The binder covers a patch of β-strands and adjoining loops on the flagellar assembly protein FliH from Geobacillus, where aromatic side chains lie among charged ones. It is a 77-residue minibinder that meets this surface with its second and third helices.

Target sequence: MSEHRALIEQARRLAERANTEFYARIESTAEAMLEVALKAAERILGAALEGDRNAFLPLVHQALQEVRQQTEVAVYVHPHGYEIVAEQKELLKSVFPHRVDLFIYPDDALPEYGCVVETPFGRIEAGVDVQLERLREALYRRLKEGAFSELAGAS

Starting binder sequence: RLSADEFYRIARRLIRRAYRRGRIGRKEYRFLLRLARNYYRRARGERDAREASREADRSDRRFLRLLRYLARRARAA

A model of the two together, with the target as the first chain:
Amino acid sequence: MSEHRALIEQARRLAERANTEFYARIESTAEAMLEVALKAAERILGAALEGDRNAFLPLVHQALQEVRQQTEVAVYVHPHGYEIVAEQKELLKSVFPHRVDLFIYPDDALPEYGCVVETPFGRIEAGVDVQLERLREALYRRLKEGAFSELAGAS
Amino acid sequence: RLSADEFYRIARRLIRRAYRRGRIGRKEYRFLLRLARNYYRRARGERDAREASREADRSDRRFLRLLRYLARRARAA
């Protein structure tokens, strides 16, 4: 009698531990695969951007979307892209639905494809490295959200 | 390491110099003065001295690099 109940309780504890370890392994494997995919994406983007100064225009254009409501904006870019971005200043103003004072400056302390947008109300860091980090954070949030939902559903 | 007062004094001097030498127009002059005042107010209003000091220092360095760039452009003209 006592031996049968002890064996049942041991089996239950073993099953609970195995289940916990299984889901932990799945989560760590998915995280590792995500990191590899993100590193591969970074290498592909780096190769595609190598020496391409025209790539600065889309980066700045995308950053300006975050401040379309502002009327005074400063953009800091790495010197490698400064002339191209400054030459297309009027095109970049088309992002704004109104008249805007747009000032473009070089900053050699930025990463090669770094971009910072500053207004009187705040600043936004943008650029390839920042966008990849934002993508990484979004994907990890979805991964943990999905794994948590599956665990809650399986209990 | 500059105090907030020293930073503000130097920034205004550089902005005025760039304006007098024709490197920036009136709109940019007023904009840069407003930025300098915002940096100054942030540096004086910090509540977490250690963490806020690092952020203020990075912001000040970027702004001073900009002002030195504008000053160099004025000299080249």
């Amino acid at each position: 009698m006592s031996e049968h109940r002890a064996l049942i309780e041991q089996a239950r504890r073993l099953a609970e531990r195995a289940n916990t370890e299984f889901y932990a392994r799945i989560e760590s494997t998915a995280e590792a695969m995500l990191e590899v995919a993100l590193k591969a994406a970074e290498r592909i983007l780096g190769a595609a951007l190598e020496g391409d100064r025209n790539a600065f225009l889309p980066l700045v254009h995308q950053a300006l979307q975050e401040v379309r409501q502002q009327t005074e904006v400063a953009v800091y870019v790495h010197p490698h892209g400064y002339e191209i971005v400054a030459e297309q200043k009027e095109l970049l103003k088309s992002v704004f639905p109104h008249r805007v004072d747009l000032f473009i400056y070089p900053d050699d302390a930025l990463p090669e494809y770094g971009c910072v947008v500053e207004t009187p109300f705040g600043r936004i860091e943008a650029g390839v490295d920042v966008q990849l980090e934002r993508l990484r954070e979004a994907l990890y949030r979805r991964l943990k959200e999905g794994a948590f939902s599956e665990l809650a559903g399986a209990s | 390491r500059l105090s907030a007062d020293e930073f503000y004094r130097i920034a205004r001097r550089l902005i005025r110099r760039a304006y007098r030498r024709g490197r920036i127009g009136r709109k940019e002059y007023r904009f840069l003065l407003r930025l300098a005042r915002n940096y100054y107010r942030r540096a004086r209003g910090e509540r977490d001295a250690r963490e806020a000091s690092r952020e203020a220092d990075r912001s000040d360095r970027r702004f001073l690099r900009l002002l030195r760039y504008l000053a160099r452009r004025a000299r080249a003209a």

Nothing here is measured; all structures and outcomes are computed predictions. Each mutant makes substitutions in the parent sequence, meaning the best binder so far.

## Mutant 1: F31M and R42Q

Does the F31M, R42Q mutant gain or lose affinity for the target? It is predicted to lose affinity.

In the parent, helix 2 rests Phe31 against the target's Glu72, Ala74, Phe103 and Pro120, and holds Arg42 near the like charge of target Arg123. The mutant cannot be placed reliably. Flexible methionine may replace the flat ring poorly, but the two substitutions cannot be judged separately. Neither is kept.

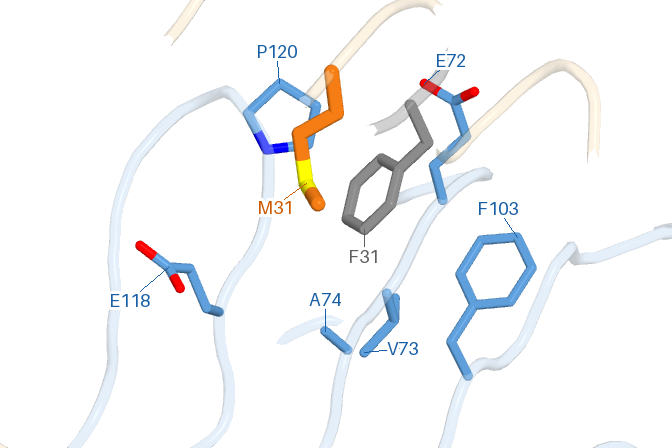
F31M laid onto the parent's pose, with the old side chain gray, the new one orange and target residues, including Glu72, Ala74, Phe103 and Pro120, blue. Only one of the repeated predictions is pictured each time, with dashes for its possible hydrogen bonds; a bond that most other predictions lack is treated as absent in the text.

## Mutant 2: Y69W

What is your best estimate: does Y69W strengthen, weaken or preserve binding? It strengthens binding, by this prediction.

On binder helix 3, Tyr69 hydrogen-bonds to target Tyr82 and touches target Tyr105 and Pro106. Tryptophan gives up the hydrogen bond but lies against all three, so its broader ring probably repays the loss. Binder Ser59 also settles against target Arg123. Y69W joins the parent sequence.

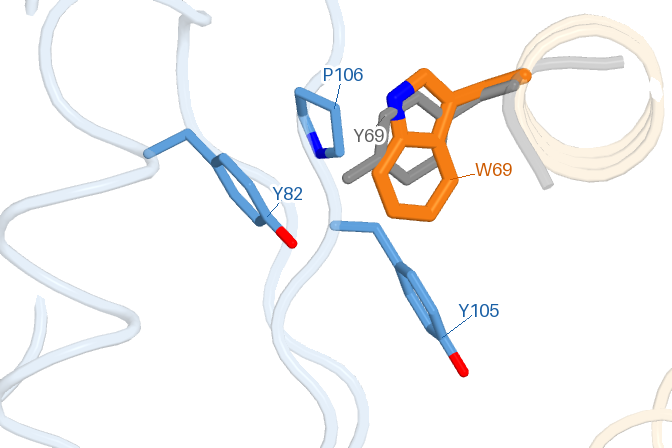
Y69W beside target Tyr82, Tyr105 and Pro106.

## Mutant 3: F31K and A56V

Do F31K and A56V make this binder stickier to the target? No, it is predicted to be far less sticky.

Ala56, on binder helix 3, has no steady target contact, and the mutant's own contacts are uncertain. The likelier culprit is F31K, which puts a charge where a ring meets target Ala74, Phe103 and Pro120, although A56V may contribute. The parent stands.

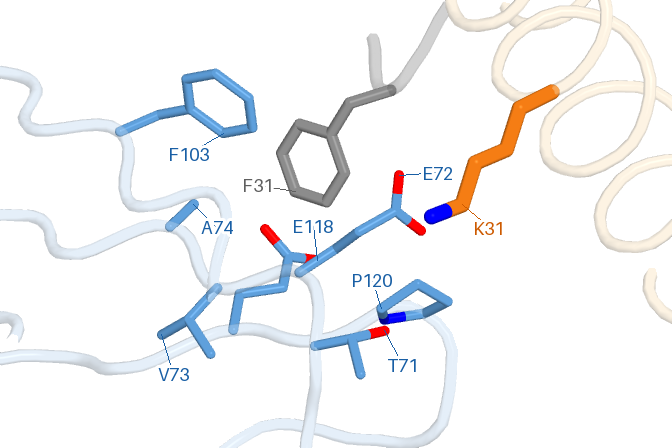
F31K laid onto the parent's pose, near target Glu72, Ala74, Phe103 and Pro120.

## Mutant 4: E28R and L66F

Do E28R and L66F improve complementarity at the interface? No, predicted binding worsens greatly.

Binder Glu28, on helix 2, touches target Phe103 and hydrogen-bonds to target Tyr105. Binder Leu66, on helix 3, sits against target Tyr76 and Tyr105. No dependable arrangement emerges for the mutant. Arginine may forfeit the hydrogen bond, phenylalanine may crowd the tyrosines, or both. The pair is dropped.

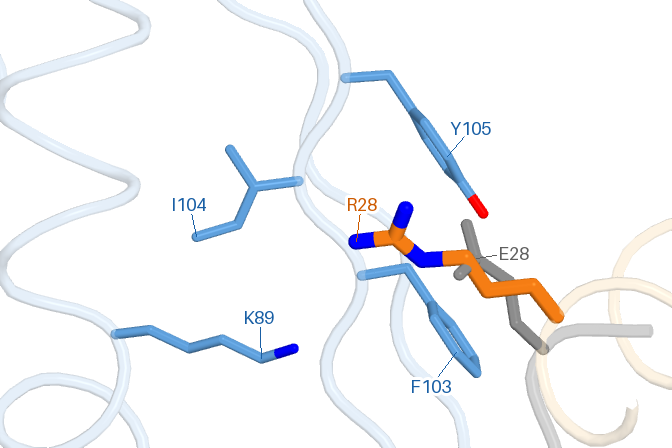
E28R with target Lys89, Phe103, Ile104 and Tyr105.

## Mutant 5: R42E

True or false: R42E makes this a weaker binder? True, it is predicted to be much weaker.

Binder Arg42 sits near target Arg123, so reversing its charge might seem to turn repulsion into attraction. Yet the mutant finds no convincing position on the target, and the parent's contacts do not explain why. The parent is unchanged.

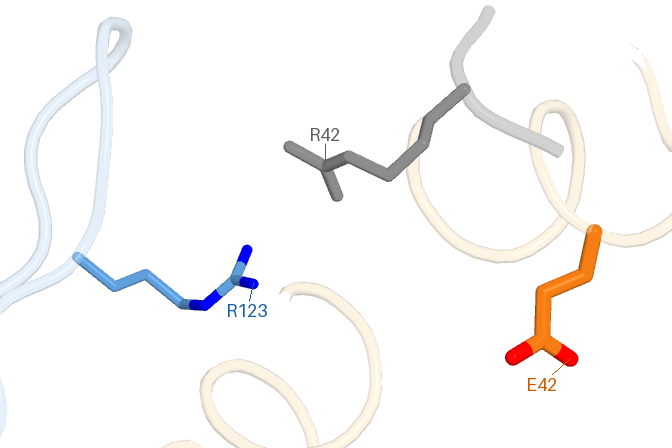
R42E laid onto the parent's pose, beside target Arg123.

## Mutant 6: R62V

Does the R62V mutant gain or lose affinity? It suffers a large predicted loss.

From helix 3, binder Arg62 stretches across target Tyr76 and Val116 and forms a salt bridge with target Asp107. The mutant's placement is unresolved, but valine is short and uncharged. Losing that reach and pairing probably outweighs any relief from the nearby charge of target Arg123. Arginine stays.

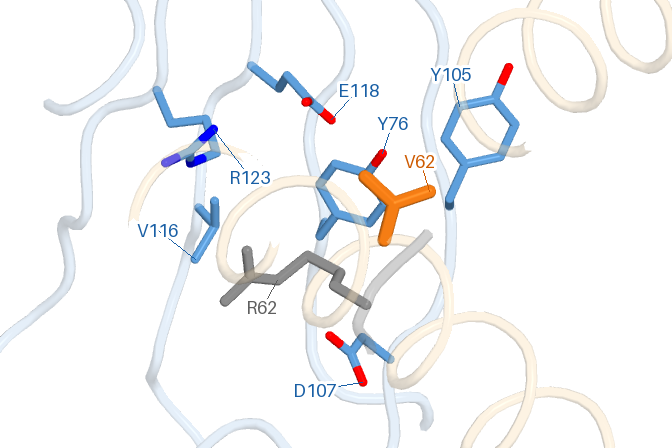
R62V laid onto the parent's pose, among target Tyr76, Asp107, Val116 and Arg123.

## Mutant 7: K27R and L66V

Would you expect K27R and L66V to strengthen, weaken or preserve binding? They strengthen it, by the computed estimate.

On binder helix 2, Arg27 keeps the lysine's salt bridge to target Asp101 and remains near target Arg99. Binder Val66, though smaller than leucine, still meets target Tyr76 and Tyr105, and binder Leu70 now reaches that same Tyr105.

Other shifts look less helpful: binder Arg58 loses a salt bridge to target Glu125, binder Glu55 approaches that like charge, and binder Ser59 no longer nestles against target Arg123. A closer fit around the tyrosines may explain the gain, but neither substitution earns the credit alone. Both enter the parent sequence.

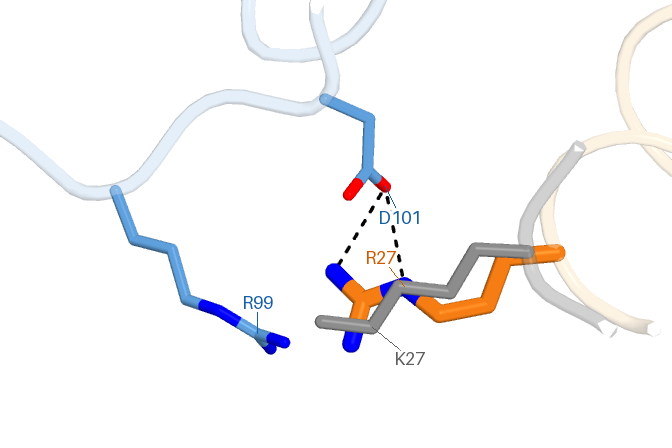
K27R beside target Arg99 and Asp101.

## Mutant 8: R27E and V66G

Is the binder stickier with R27E and V66G? No, it is far less sticky in the prediction.

The modelled complex is too uncertain to read. Glutamate would face target Asp101 with a like charge in place of a salt bridge. Glycine removes the side chain that meets target Tyr76 and Tyr105, and tends to loosen helices. Either could be responsible, and neither is retained.

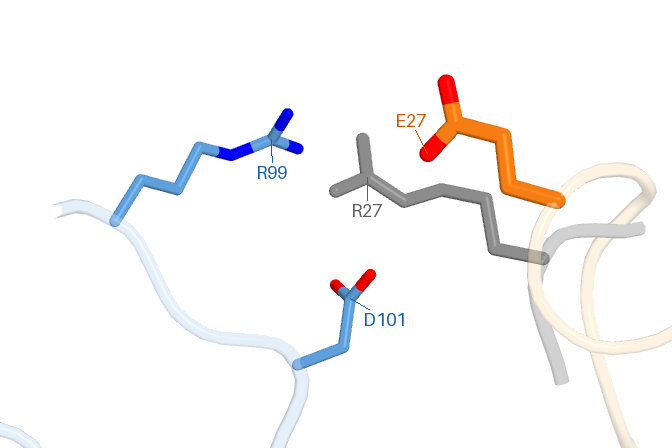
R27E laid onto the parent's pose, near target Arg99 and Asp101.

## Mutant 9: R27Q and R65H

Do R27Q and R65H make the two surfaces more complementary? No, computed binding is much worse.

Binder Arg27 pairs with target Asp101, while binder Arg65, on helix 3, pairs with target Asp107 and touches target Ala109. Glutamine is neutral and histidine mostly so, which plausibly costs both salt bridges, though no trustworthy structure confirms this. Both arginines remain.

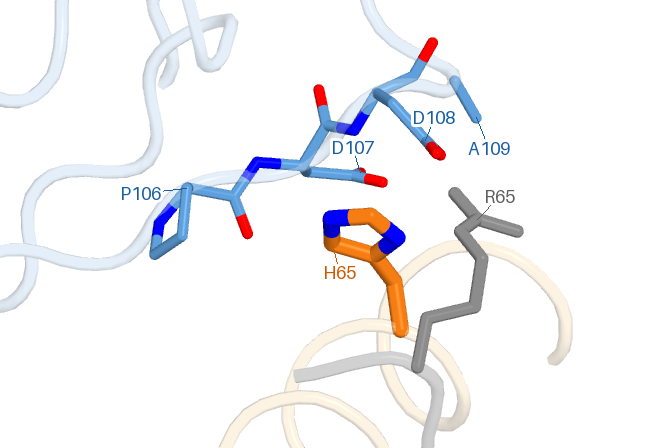
R65H laid onto the parent's pose, beside target Pro106, Asp107, Asp108 and Ala109.

## Mutant 10: R65Y

True or false: R65Y weakens the binder's hold on the target? True, and the predicted drop is large.

Here binder position 65 changes alone, and again the binding geometry is unsettled. Together with the histidine result, this suggests that a ring cannot stand in for a long, positive side chain at the target's acidic Asp107 loop. The parent keeps Arg65.

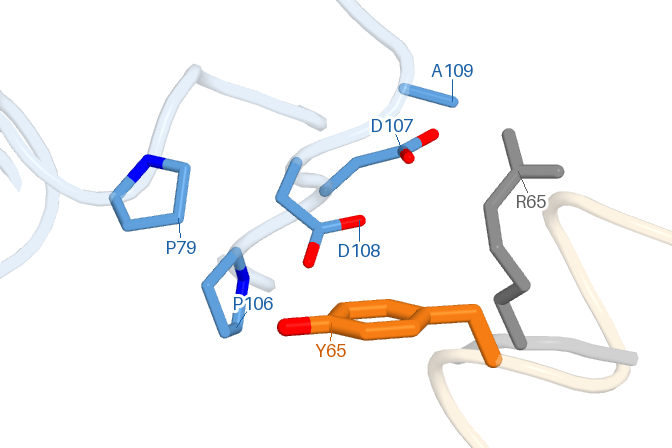
R65Y with target Pro79, Pro106, Asp107, Asp108 and Ala109.

## Mutant 11: R42E and A52P

Does the R42E, A52P mutant gain or lose affinity? It makes a large predicted gain.

Binder Glu42 forms a salt bridge with target Arg123, replacing a meeting of like charges, and binder Ser59 rests against that arginine again. Binder position 52 lies in a loop and has no steady target contact as either alanine or proline.

R42E alone fared badly in mutant 5, so the charge reversal cannot be the whole explanation. Proline may stiffen the loop and help position the helices, or the K27R and L66V acquired since may matter. Both new substitutions are carried forward.

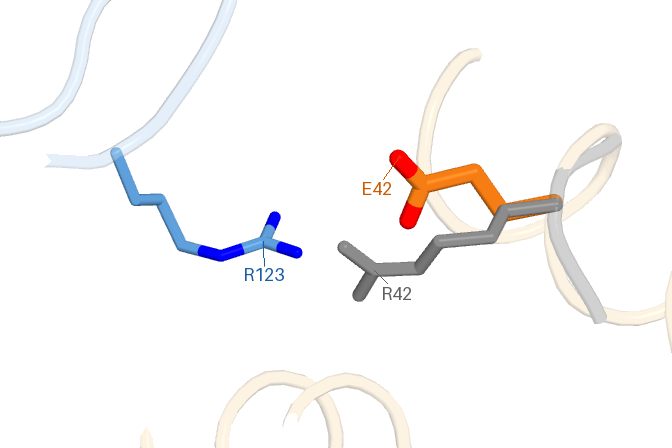
R42E beside target Arg123.

## Mutant 12: F31Y and N38R

By your estimate, do F31Y and N38R strengthen, weaken or preserve binding? They are predicted to weaken it sharply.

Tyrosine adds a hydroxyl to the largely nonpolar seat of binder Phe31. Further along helix 2, bulky arginine replaces binder Asn38, which hydrogen-bonds to the backbone of target Pro120. Either might spoil a close fit, but the mutant yields no reliable contacts to check. The parent stands.

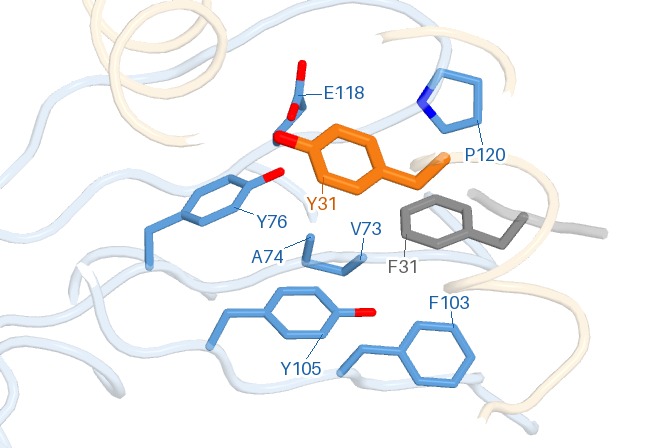
F31Y laid onto the parent's pose, among target Ala74, Phe103, Glu118 and Pro120.

## Mutant 13: R23Y and L70I

Do R23Y and L70I make the binder stickier? No, it is computed to be much less sticky.

Binder Arg23 sits in a loop without lasting target contact, whereas binder Leu70, on helix 3, leans on target Tyr105. Where the mutant docks is unclear. Isoleucine branches closer to the backbone and may fit that ring poorly, though the loop substitution cannot be excluded. Both are discarded.

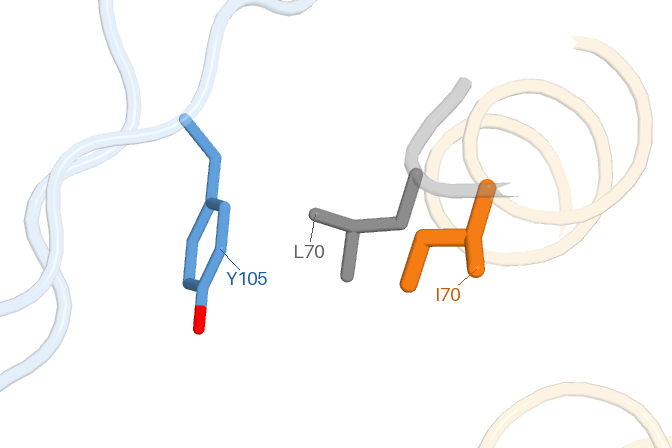
L70I laid onto the parent's pose, beside target Tyr105.

## Mutant 14: L32Y

Does L32Y improve complementarity with the target? No, modelled binding worsens.

On binder helix 2, Leu32 touches target Tyr105. Tyrosine keeps that contact and adds a hydrogen bond to target Tyr76, while binder Arg65 and Trp69 gain contact with target Ala109 and Tyr105, respectively. These additions do not explain the loss; perhaps the larger, more polar ring is costly to accommodate. Leucine stays.

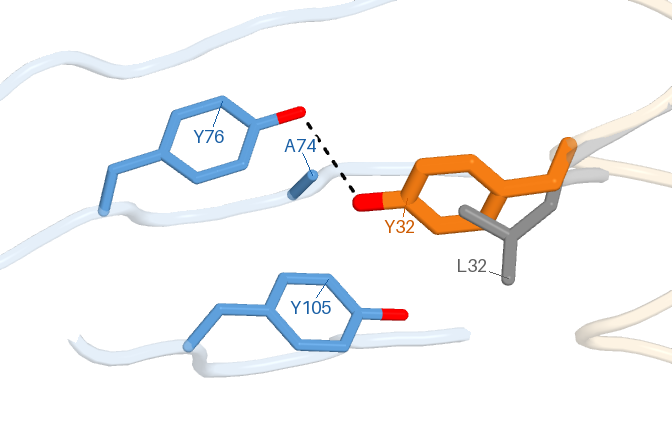
L32Y with target Ala74, Tyr76 and Tyr105.

## Mutant 15: L70N

True or false: L70N gives a weaker binder? True, a far weaker one by prediction.

Asparagine offers target Tyr105 a polar amide in place of leucine's hydrocarbon, and no well-defined complex results. Read alongside the isoleucine mutant, this suggests that both shape and nonpolar character matter here. The parent keeps Leu70.

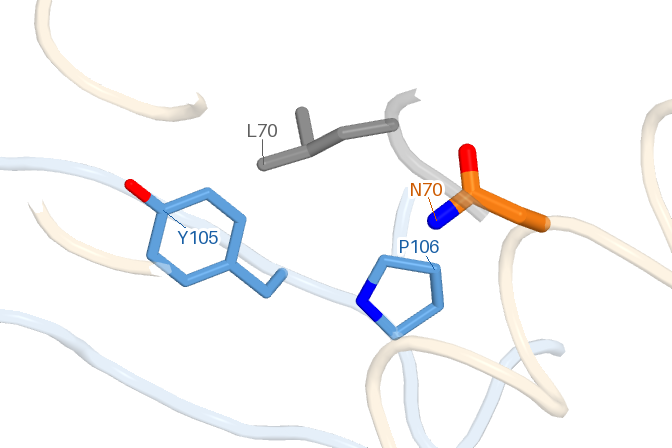
L70N laid onto the parent's pose, near target Tyr105 and Pro106.

## Mutant 16: R37E and R50G

Does the R37E, R50G mutant gain or lose affinity? Neither; predicted affinity is about the same.

Binder positions 37, in helix 2, and 50, in a loop, make no consistent target contact before or after, which probably explains their tolerance of such different chemistry. The parent sequence is retained.

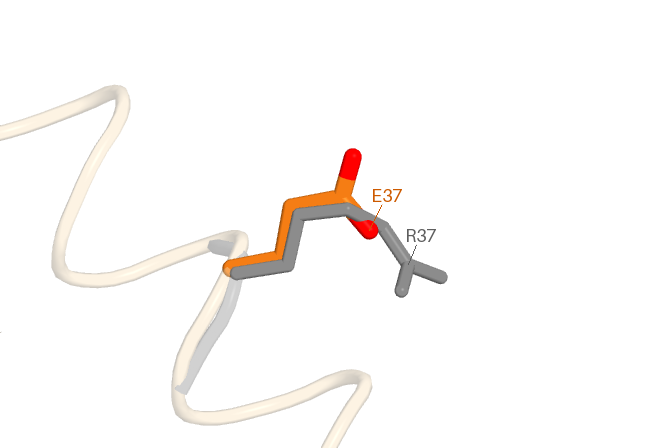
R37E, with no target residue close enough to be drawn.

## What this target wants

The best design is mutant 11, which carries K27R, R42E, A52P, L66V and Y69W and is predicted to bind far better than the start, with a confidently modelled interface.

Final binder sequence: RLSADEFYRIARRLIRRAYRRGRIGRREYRFLLRLARNYYREARGERDAREPSREADRSDRRFLRVLRWLARRARAA

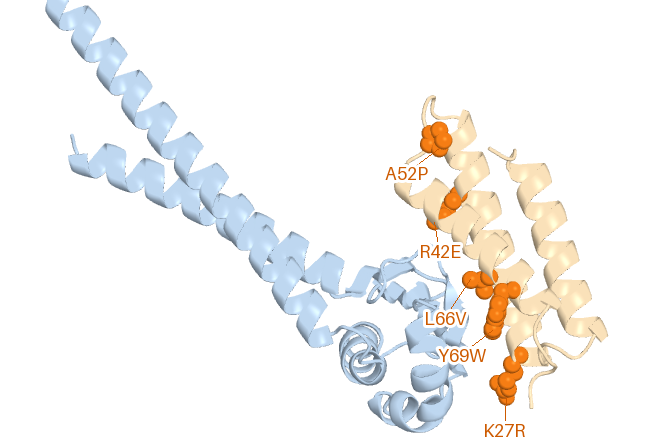
The final complex, with the target pale blue, the binder pale orange and side chains that differ from the start as orange spheres.

The predictions favor well-fitted nonpolar side chains over the target's rings. Binder Phe31 covers target Phe103 and Pro120, binder Leu32, Val66 and Leu70 gather around target Tyr105, and binder Trp69 lies on target Tyr82 and Pro106. The binder's Glu28, Asn38 and Tyr39 add hydrogen bonds to the target's Tyr105, Pro120 backbone and Glu118, respectively.

Around this core, they favor long, positive side chains facing the target's acids: binder Arg27 at target Asp101, and binder Arg62 and Arg65 at target Asp107. Binder Arg34 and Arg58, never varied, pair with target Glu72 and Glu125. Binder Glu42 suits target Arg123, but is favored only in the design that also has Pro52, Arg27 and Val66.

The predictions argue against removing the arginines at Asp107 of the target, or putting tyrosine at binder position 32 or asparagine at 70. Less firmly, since these substitutions come in pairs, they also disfavor replacing binder Phe31, losing the positive charge at 27, and making 66 either very bulky or glycine.